# Tuning a nanobody against 7-cyano-7-deazaguanine synthase

Our target is 7-cyano-7-deazaguanine synthase from Hahella chejuensis, an enzyme on the pathway to the modified tRNA nucleoside queuosine. The site we are looking at combines a hydrophobic pocket, built from strands and helices, with surrounding loops and helices rich in polar and charged residues.

Here is the target: MNQSDTSLIPNRAVAIFSGGMDSFTLLNELVQEGKEVFALSFNYGQRHSKELECARQVCESLNIAHKIIDITAINSLLAGSSLTDDIQVPEGHYEEENMKSTVVPNRNMILLSLAIGYAVSLKAEAVYYGAHGGDHAIYPDCRPAFVEIMSEASKLANYEPVEVRAPYLYETKIEILRRGLALGLDYGQTWTCYNGREKACGKCGSCVERLEAFDKNDATDPLAYESVCTG

And here is our starting nanobody: QWQLVESGGGLVQAGGSLRLSCTASGFTFSSYDMGWYRQTAGNEREWVAFIDTGGGTNYADSVEGRFTISRDNAKNTVYLQMNSLKPEDTAVYYCAAIVREFPFSSPNYYWGQGTPVTVSS

Predicted starting complex, target first:
């Protein structure tokens, strides 16, 4: 086998990019490091398209190759949790009330496997994703051991060792934001509100956590809000 | 308008029990993972217990074996049964609806207003 036919392209990486703050910071840090970044986003039937729309716009502005992959077809394989036909889904008058959170068992393992496949096709050296410290106690597929094992599995499964990297595993949202503010990033390009309206609601847990992160960094969030809880 | 309302807090002697309830409205309760968190003055919120949409549970080490989280999707309610209470369990207890809308992103949290629990020695 010719060595050049299987070689990874140095500094080429796949970055999983949701359009939220953490993945936005990650994407921009990779670009700042000189990486050739290929952004990957997933449509799995999420509540609204606002974060994906932000992801598309960011990638256009940065001239970054971006794929949004529809994986809703695999939801039928995962029927046996909250997505089965036996589970009644109430109808309501709010779009938020009618949208479902898709519960996907083994969520990160499934999607990382797809991202690794994409990285292999690109001869990229790594897959990056923005899991961070707040996720460890709740979700097993965000823990450091899981990331390590997925990276080892990827290295073993391919002729060249494609790594899985999660640089923010030991960091808080406050620390991640501090990195991005130091780079001068415009977080008005991101979306984290659970609601998909024109302005962020300012009241949901995601908005409160985001606003707290800005407050702890002595900075003002550039995103437009319907209301803001200070304190 | 979504809402989470905690109840069942109060004053209890060490070794006693309390059952906290959190009733949801304005969103599809069965689609959300649920959690209980607690906070003492001057400290960050501490995770206590978690229950996913399918009923799988996980607990902080400090409460495992003493606390039990459960949910009743028909009543849009999540419960925290707290047994063998200790003075260090004194805190304001918050219910949270939790969703990881994007698999690789941080969870989104919807918080209740909190219910105070005081465990006297």
């Amino acid at each position: 086998m010719n060595q050049s036919d299987t070689s990874l392209i140095p500094n080429r990486a796949v970055a999983i990019f949701s359009g939220g703050m953490d993945s936005f910071t990650l994407l921009n840090e990779l670009v700042q490091e000189g990486k050739e970044v290929f952004a990957l986003s997933f449509n799995y039937g999420q509540r609204h398209s606002k974060e994906l729309e932000c992801a598309r716009q960011v990638c256009e502005s940065l001239n970054i190759a971006h794929k949004i992959i529809d994986i809703t077809a695999i939801n039928s394989l995962l029927a046996g949790s909250s997505l089965t036909d036996d589970i009644q889904v109430p109808e309501g008058h709010y779009e938020e009330e009618n949208m479902k959170s898709t519960v996907v068992p083994n969520r990160n393992m499934i999607l990382l496997s797809l991202a690794i496949g994409y990285a292999v096709s690109l001869k990229a050296e790594a897959v990056y994703y923005g899991a961070h410290g707040g996720d460890h106690a709740i979700y097993p597929d965000c823990r450091p051991a899981f990331v390590e094992i997925m990276s080892e599995a990827s290295k073993l499964a391919n002729y060249e060792p494609v790594e899985v990297r999660a640089p923010y595993l030991y960091e808080t949202k406050i620390e991640i934001l501090r990195r991005g503010l130091a780079l001068g990033l415009d977080y008005g390009q991101t979306w984290t509100c659970y609601n998909g309206r024109e302005k962020a609601c300012g009241k949901c847990g995601s908005c409160v956590e985001r606003l707290e992160a800005f407050d702890k960094n002595d900075a003002t969030d550039p995103l437009a809000y319907e209301s803001v809880c200070t304190g | 308008q979504w809402q989470l309302v905690e109840s069942g807090g109060g004053l209890v002697q060490a070794g006693g029990s309390l059952r906290l309830s959190c009733t949801a409205s304005g969103f599809t309760f069965s689609s959300y993972d649920m959690g209980w968190y607690r906070q003492t003055a001057g400290n960050e919120r501490e995770w206590v217990a978690f229950i996913d949409t399918g009923g799988g549970t996980n607990y902080a080490d400090s409460v495992e074996g003493r606390f039990t989280i459960s949910r009743d999707n028909a009543k849009n309610t999540v419960y925290l049964q707290m047994n063998s209470l200790k003075p260090e369990d004194t805190a304001v207890y918050y219910c949270a609806a939790i969703v990881r809308e994007f698999p690789f992103s941080s969870p989104n949290y919807y918080w209740g207003q909190g219910t105070p629990v005081t465990v006297s020695s």

We number sequentially along each chain, without an antibody scheme. Every structure, and every gain, loss or tie, is computed rather than measured.

At the outset, the binder's CDR3 puts Phe104 among target Ile16, Asn108, Leu111, Leu112 and Tyr129. Binder Asp33, Trp47, Phe50 and Asn58 meet the target loop running from Ala137 to Tyr139. Each mutant is built on the best design so far, the current lead, and compared with it.

## S31T

We begin in CDR1 with S31T, which is predicted to be neutral. Binder Ser31 only grazes target Lys100 and Ser101. Threonine keeps the hydroxyl and adds a methyl, but the model cannot place it reliably, so we cannot say what it touches. We keep serine.

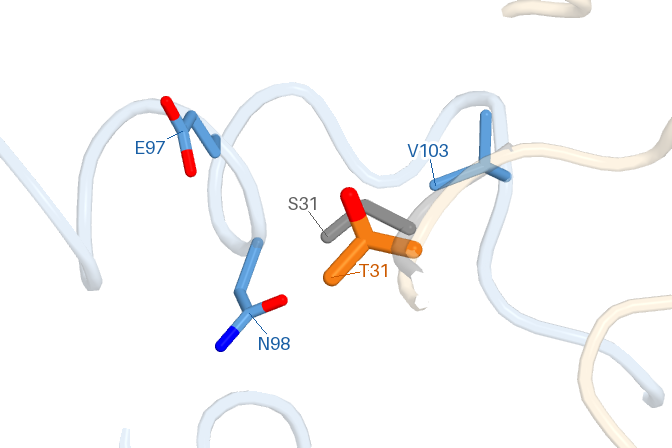
S31T, with the old binder laid onto the new pose, shows the old side chain in gray, the new in orange, and target Glu97, Asn98 and Val103 in blue. Only one of the repeated predictions is pictured each time, with dashes for its possible hydrogen bonds; the text counts only contacts that most of the models share.

## F104L

With F104L, in CDR3, the modelled interaction stays about the same. Leucine is smaller than the ring occupying the pocket around target Ile16, Leu111 and Leu112, but still hydrophobic, which may be enough. Its own placement is too uncertain to check that idea. Phenylalanine stays.

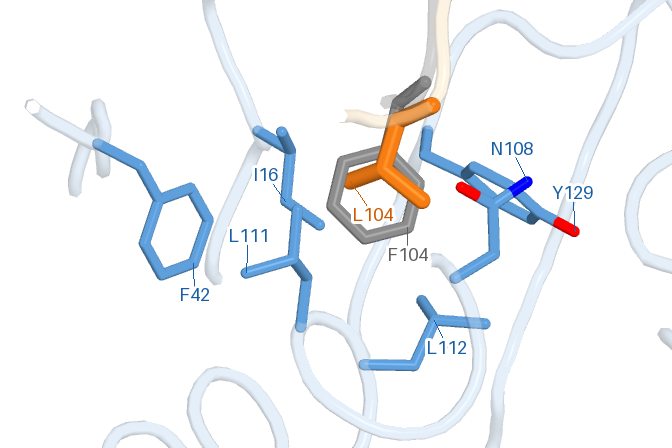
F104L beside target Ile16, Phe42, Leu111, Leu112 and Tyr129.

## Y109R

The CDR3 mutant Y109R is expected to be a slightly stronger binder. Tyrosine rested against target Ile138, whereas arginine forms a salt bridge with target Glu209. The pose shifts, and the backbone of binder Glu101 gains a hydrogen bond to target Arg107. Pairing opposite charges plausibly supplies the small gain, and this becomes the current lead.

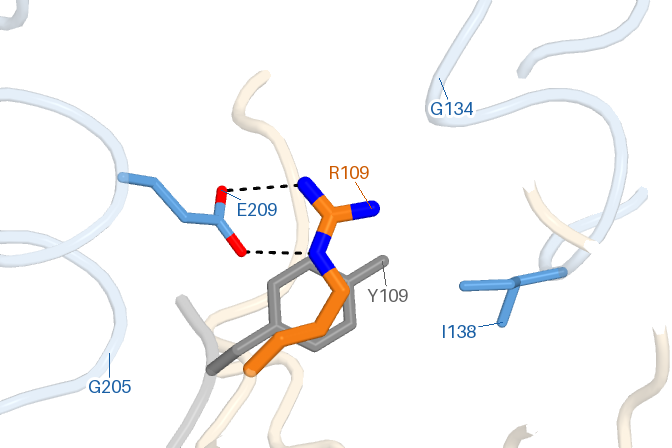
Y109R with target Gly134, Ile138, Gly205 and Glu209.

## F104Y

Back in the pocket, F104Y is predicted to be neutral. Tyrosine keeps contact with target Ile16, Phe42 and Leu111 and hydrogen-bonds to the backbone of target Phe17, but gives up target Asn108, Leu112 and Tyr129. The new bond may simply offset the lost packing and the cost of burying a hydroxyl. We retain phenylalanine.

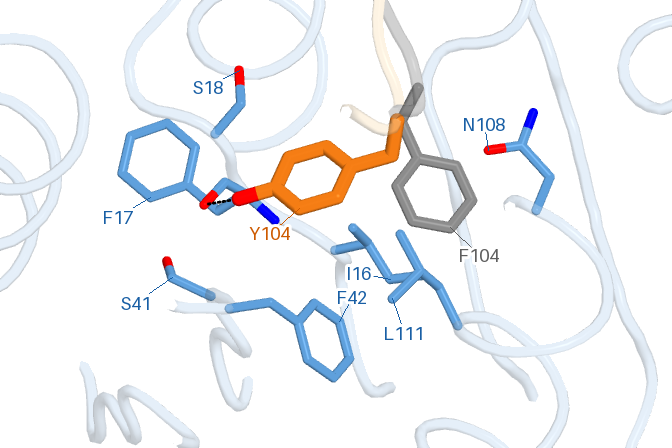
F104Y among target Ile16, Phe17, Ser18, Phe42 and Leu111.

## Y32S

The CDR1 mutant Y32S is about as likely to bind as the current lead, by the model. Tyrosine had no consistent partner, while serine hydrogen-bonds to the backbone of target Met99. Binder Trp2 and Phe27 also reach that methionine, but binder Glu101 loses its bond to target Arg107. The changes may cancel, and we leave this one behind.

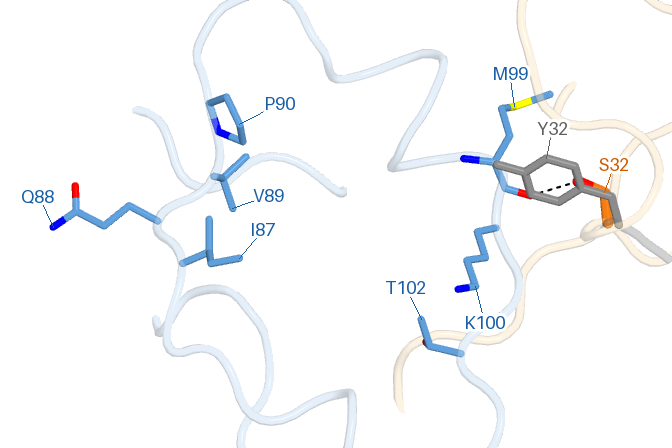
Y32S near target Val89, Pro90, Met99 and Lys100.

## Y32F

At the same position, Y32F leaves the modelled interaction essentially unchanged. Without its hydroxyl, the ring lies against target Glu97 and Met99, while binder Phe102 loses contact with target Tyr44. Again we seem to be trading one contact for another, and tyrosine stays.

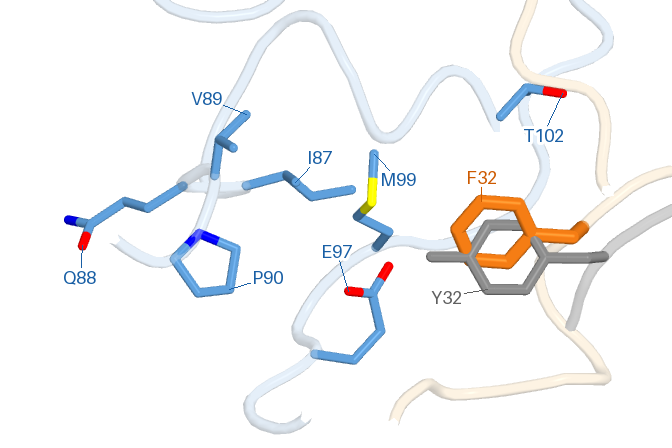
Y32F near target Val89, Pro90, Glu97 and Met99.

## R100I

Next comes R100I, in CDR3, predicted neither to stabilize nor to destabilize the complex. Isoleucine preserves the packing against target Tyr139 but cannot make arginine's salt bridge to target Asp141. That bridge looks dispensable, although new contacts from the binder's N-terminus could be compensating. The current lead stands.

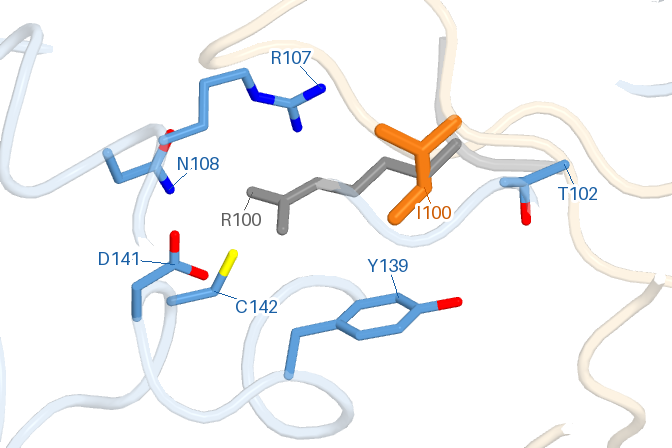
R100I with target Arg107, Asn108, Tyr139 and Asp141.

## E101F

One residue along, E101F is predicted to be beneficial. Glutamate hydrogen-bonded to target Tyr194 and the backbone of target Arg47. Phenylalanine instead settles against target Val89 and Met99, and binder Arg100 gains a hydrogen bond to target Asn108.

Why might giving up polar contacts help? A carboxylate is costly to strip of water, whereas an aromatic ring is readily buried against nonpolar side chains, so the exchange may be a net gain. We carry E101F forward with Y109R.

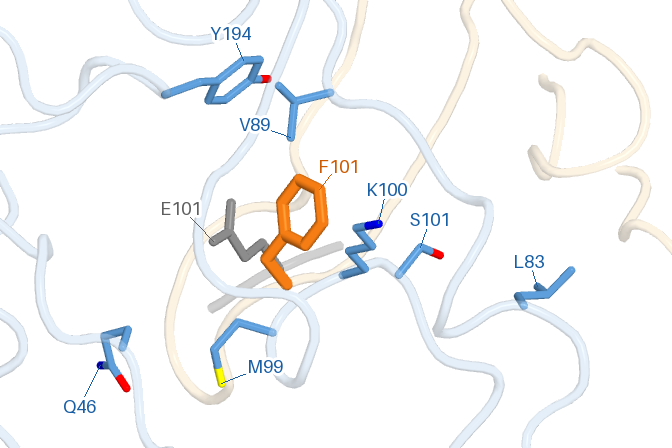
E101F among target Gln46, Val89, Met99, Lys100 and Tyr194.

## I98F

The CDR3 mutant I98F is expected to be a weaker binder. Isoleucine only brushed target Tyr139, and the larger ring presses against target Ile138. The pose moves, separating binder Glu44 from target Ile174 and binder Phe102 from target Gln46. Despite new CDR1 bonds to target Glu96, the bulk may cost more than it earns, so we keep isoleucine.

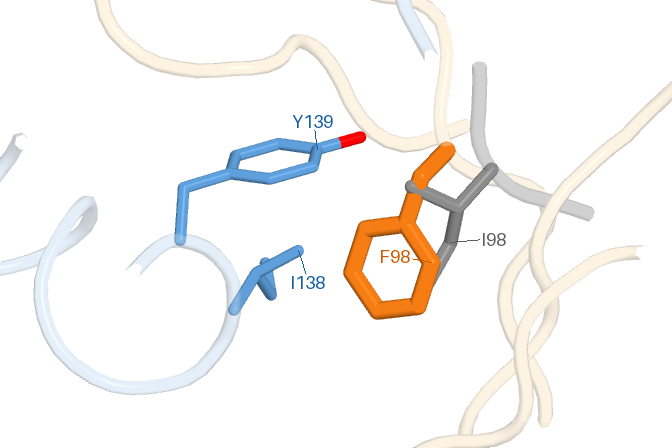
I98F beside target Ile138 and Tyr139.

## P103D

For P103D, also in CDR3, the prediction is neutral. Proline lay against target Tyr44, Arg107 and Leu111. In a shifted pose, aspartate keeps only the tyrosine, adding a hydrogen bond to it, and comes close to target Glu51. That bond may be balanced by charge repulsion and lost packing. Proline remains.

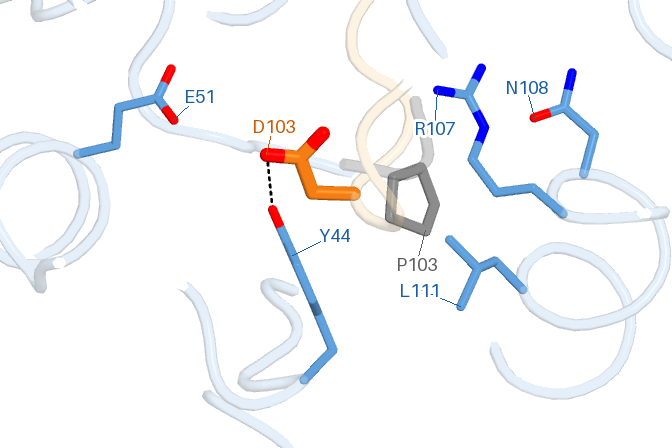
P103D with target Tyr44, Glu51, Arg107 and Leu111.

## S31E

We return to CDR1 with S31E, and the modelled interaction gets much stronger. Serine had no stable contact in the current lead, and glutamate merely skims target Asn98, Lys100 and Ser101.

The binder does resettle, though. Its Phe50 and Phe101 now meet target Tyr139, while its Arg100 leaves target Asn108, Tyr139 and Asp141 for target Tyr194. Attraction to target Lys100 might encourage this arrangement, but the glutamate's own contacts do not explain so large an effect. This mutant becomes the current lead.

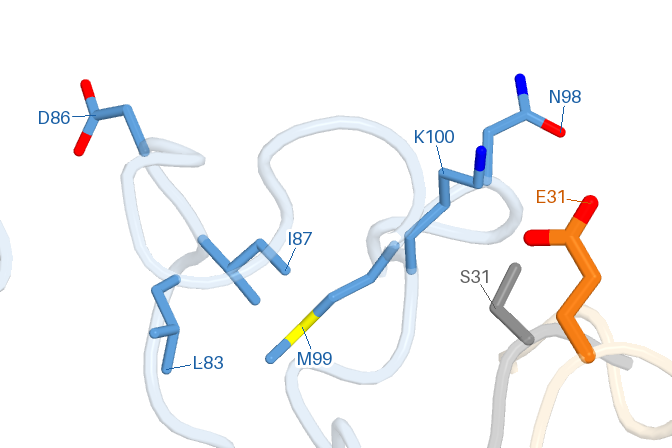
S31E near target Asp86, Asn98, Met99 and Lys100.

## S105R

By the model, the CDR3 mutant S105R is probably less likely to bind. Serine sat lightly against target Ser18, Glu51 and His136, and arginine makes a salt bridge with that glutamate. Yet the pose shifts, parting binder Phe50 from target Tyr139 and binder Arg100 from target Tyr194. Fitting in the long side chain may disturb the wider interface. We keep serine.

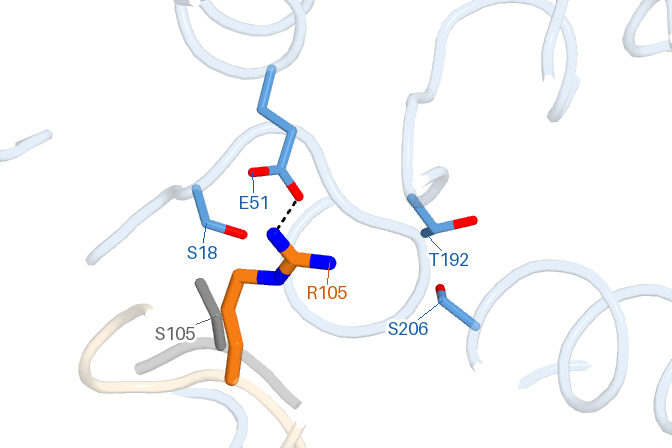
S105R with target Ser18, Glu51, Thr192 and Ser206.

## N108K

Further along CDR3, N108K is predicted to be deleterious, with some doubt. Lysine keeps asparagine's contact with target Tyr194 and adds a salt bridge to target Glu95. But the binder moves: its Arg100 leaves that tyrosine, and its Glu44 loses contacts with target Lys173 and Ile174. The bridge apparently falls short of those losses, and asparagine stays.

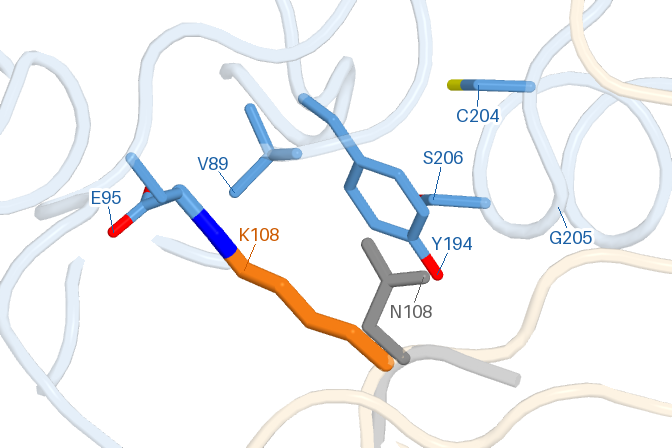
N108K beside target Glu95, Tyr194, Cys204 and Ser206.

## N58I

In CDR2, N58I probably makes the modelled interaction weaker. Both side chains make only glancing contact with target Ala137, Ile138 and Arg143, so there is no clear local explanation. In the altered pose, binder Phe50 and Phe101 lose target Tyr139, and binder Arg100 loses target Tyr194. We set this replacement aside.

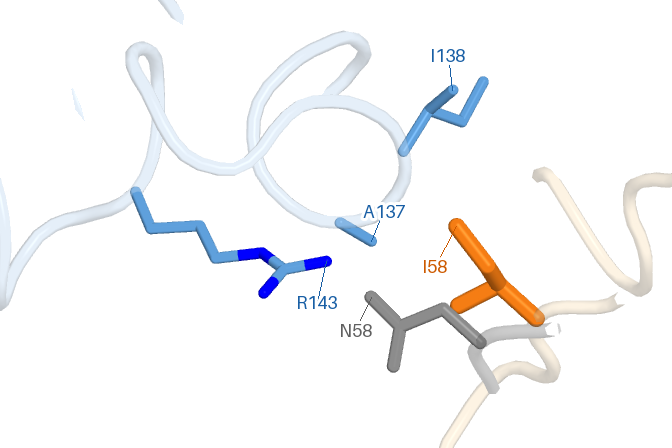
N58I near target Ala137, Ile138 and Arg143.

## V99R

The CDR3 replacement V99R is predicted to destabilize the complex greatly. Valine's backbone hydrogen-bonded to the backbone of target Thr102. Arginine bonds to the backbone of target Met99 instead, and the shifted binder loses contacts between its Glu44 and target Thr172 and Lys173. A long, charged side chain may be incompatible with the original backbone pairing. Valine stays.

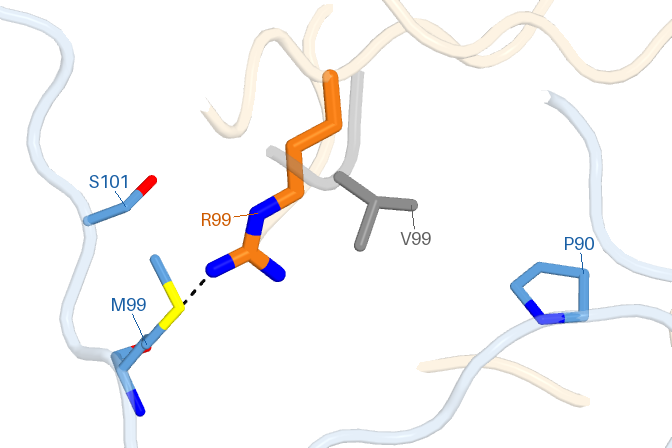
V99R with target Pro90, Met99 and Ser101.

## N108L

The mutant N108L is expected to be a much weaker binder. Leucine still touches target Tyr194 and adds target Ser206, so local packing does not account for it. The pose changes, however, taking binder Arg100 off target Tyr194 and putting binder Glu31 near the like-charged target Asp86. We keep the current lead.

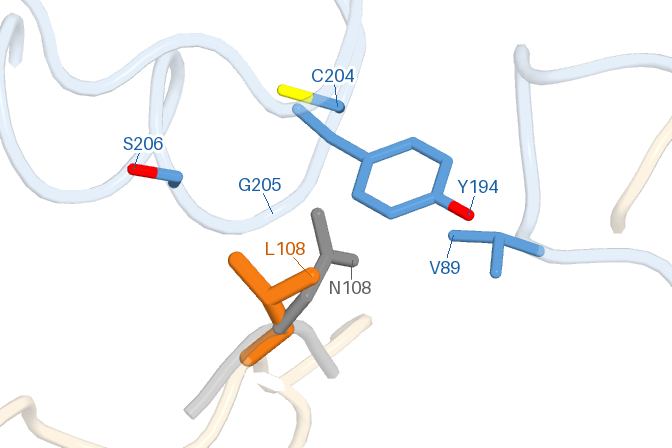
N108L beside target Val89, Tyr194, Cys204 and Ser206.

## N108P

With N108P, the modelled interaction gets far weaker. Where asparagine rested against target Tyr194, proline hardly reaches it or target Gly205, Ser206 and Glu209. Binder Arg100, Phe101 and Pro103 lose their packing against target Tyr194, Tyr139 and Tyr44, respectively. Proline's restricted backbone may reshape CDR3, although lysine and leucine also shift the pose, suggesting that asparagine itself suits this loop. We do not take it forward.

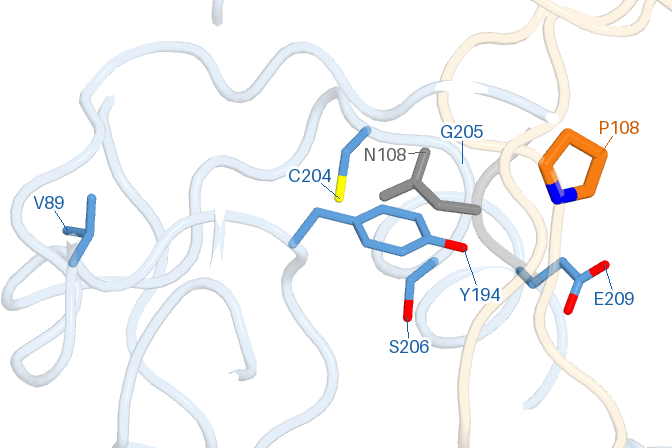
N108P beside target Tyr194, Gly205, Ser206 and Glu209.

## The final design: S31E/E101F/Y109R

Our best design overall is S31E/E101F/Y109R. It is expected to be a much stronger binder than the starting nanobody, with moderate confidence in the predicted interface.

Here is its sequence: QWQLVESGGGLVQAGGSLRLSCTASGFTFSEYDMGWYRQTAGNEREWVAFIDTGGGTNYADSVEGRFTISRDNAKNTVYLQMNSLKPEDTAVYYCAAIVRFFPFSSPNRYWGQGTPVTVSS

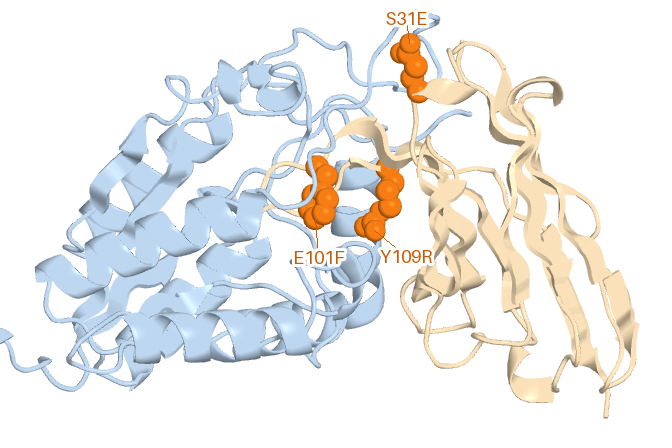
The whole final complex, with the target in pale blue, the binder in pale orange and the S31E/E101F/Y109R side chains as orange spheres.

So what does this target want? The predictions favor a hydrophobic CDR3 core. Binder Phe101 lies against target Val103 and Tyr139, binder Phe102 and Pro103 meet target Tyr44, and binder Phe104 fills the pocket, where leucine or tyrosine does about as well. Just upstream, they favor aliphatic residues at binder positions 98 and 99, whose backbones bond to target Ser101 and Thr102.

Around that core, the model prefers arginine at binder position 109, facing target Asp135 and Glu209, asparagine at binder position 108, against target Tyr194, and glutamate at binder position 31, perhaps for its effect on the pose. Binder Asp33, Trp47 and Phe50 hold the target's Ala137 to Tyr139 loop. The framework also reaches target Thr172 to Ile174 through binder Glu44, and target Glu212 through binder Arg45.

The predictions argue against phenylalanine at binder position 98, arginine at 99, and leucine or proline at 108, and less firmly against lysine at 108, arginine at 105 and isoleucine at 58. They favor keeping the whole arrangement of contacts intact over adding a salt bridge that disturbs it.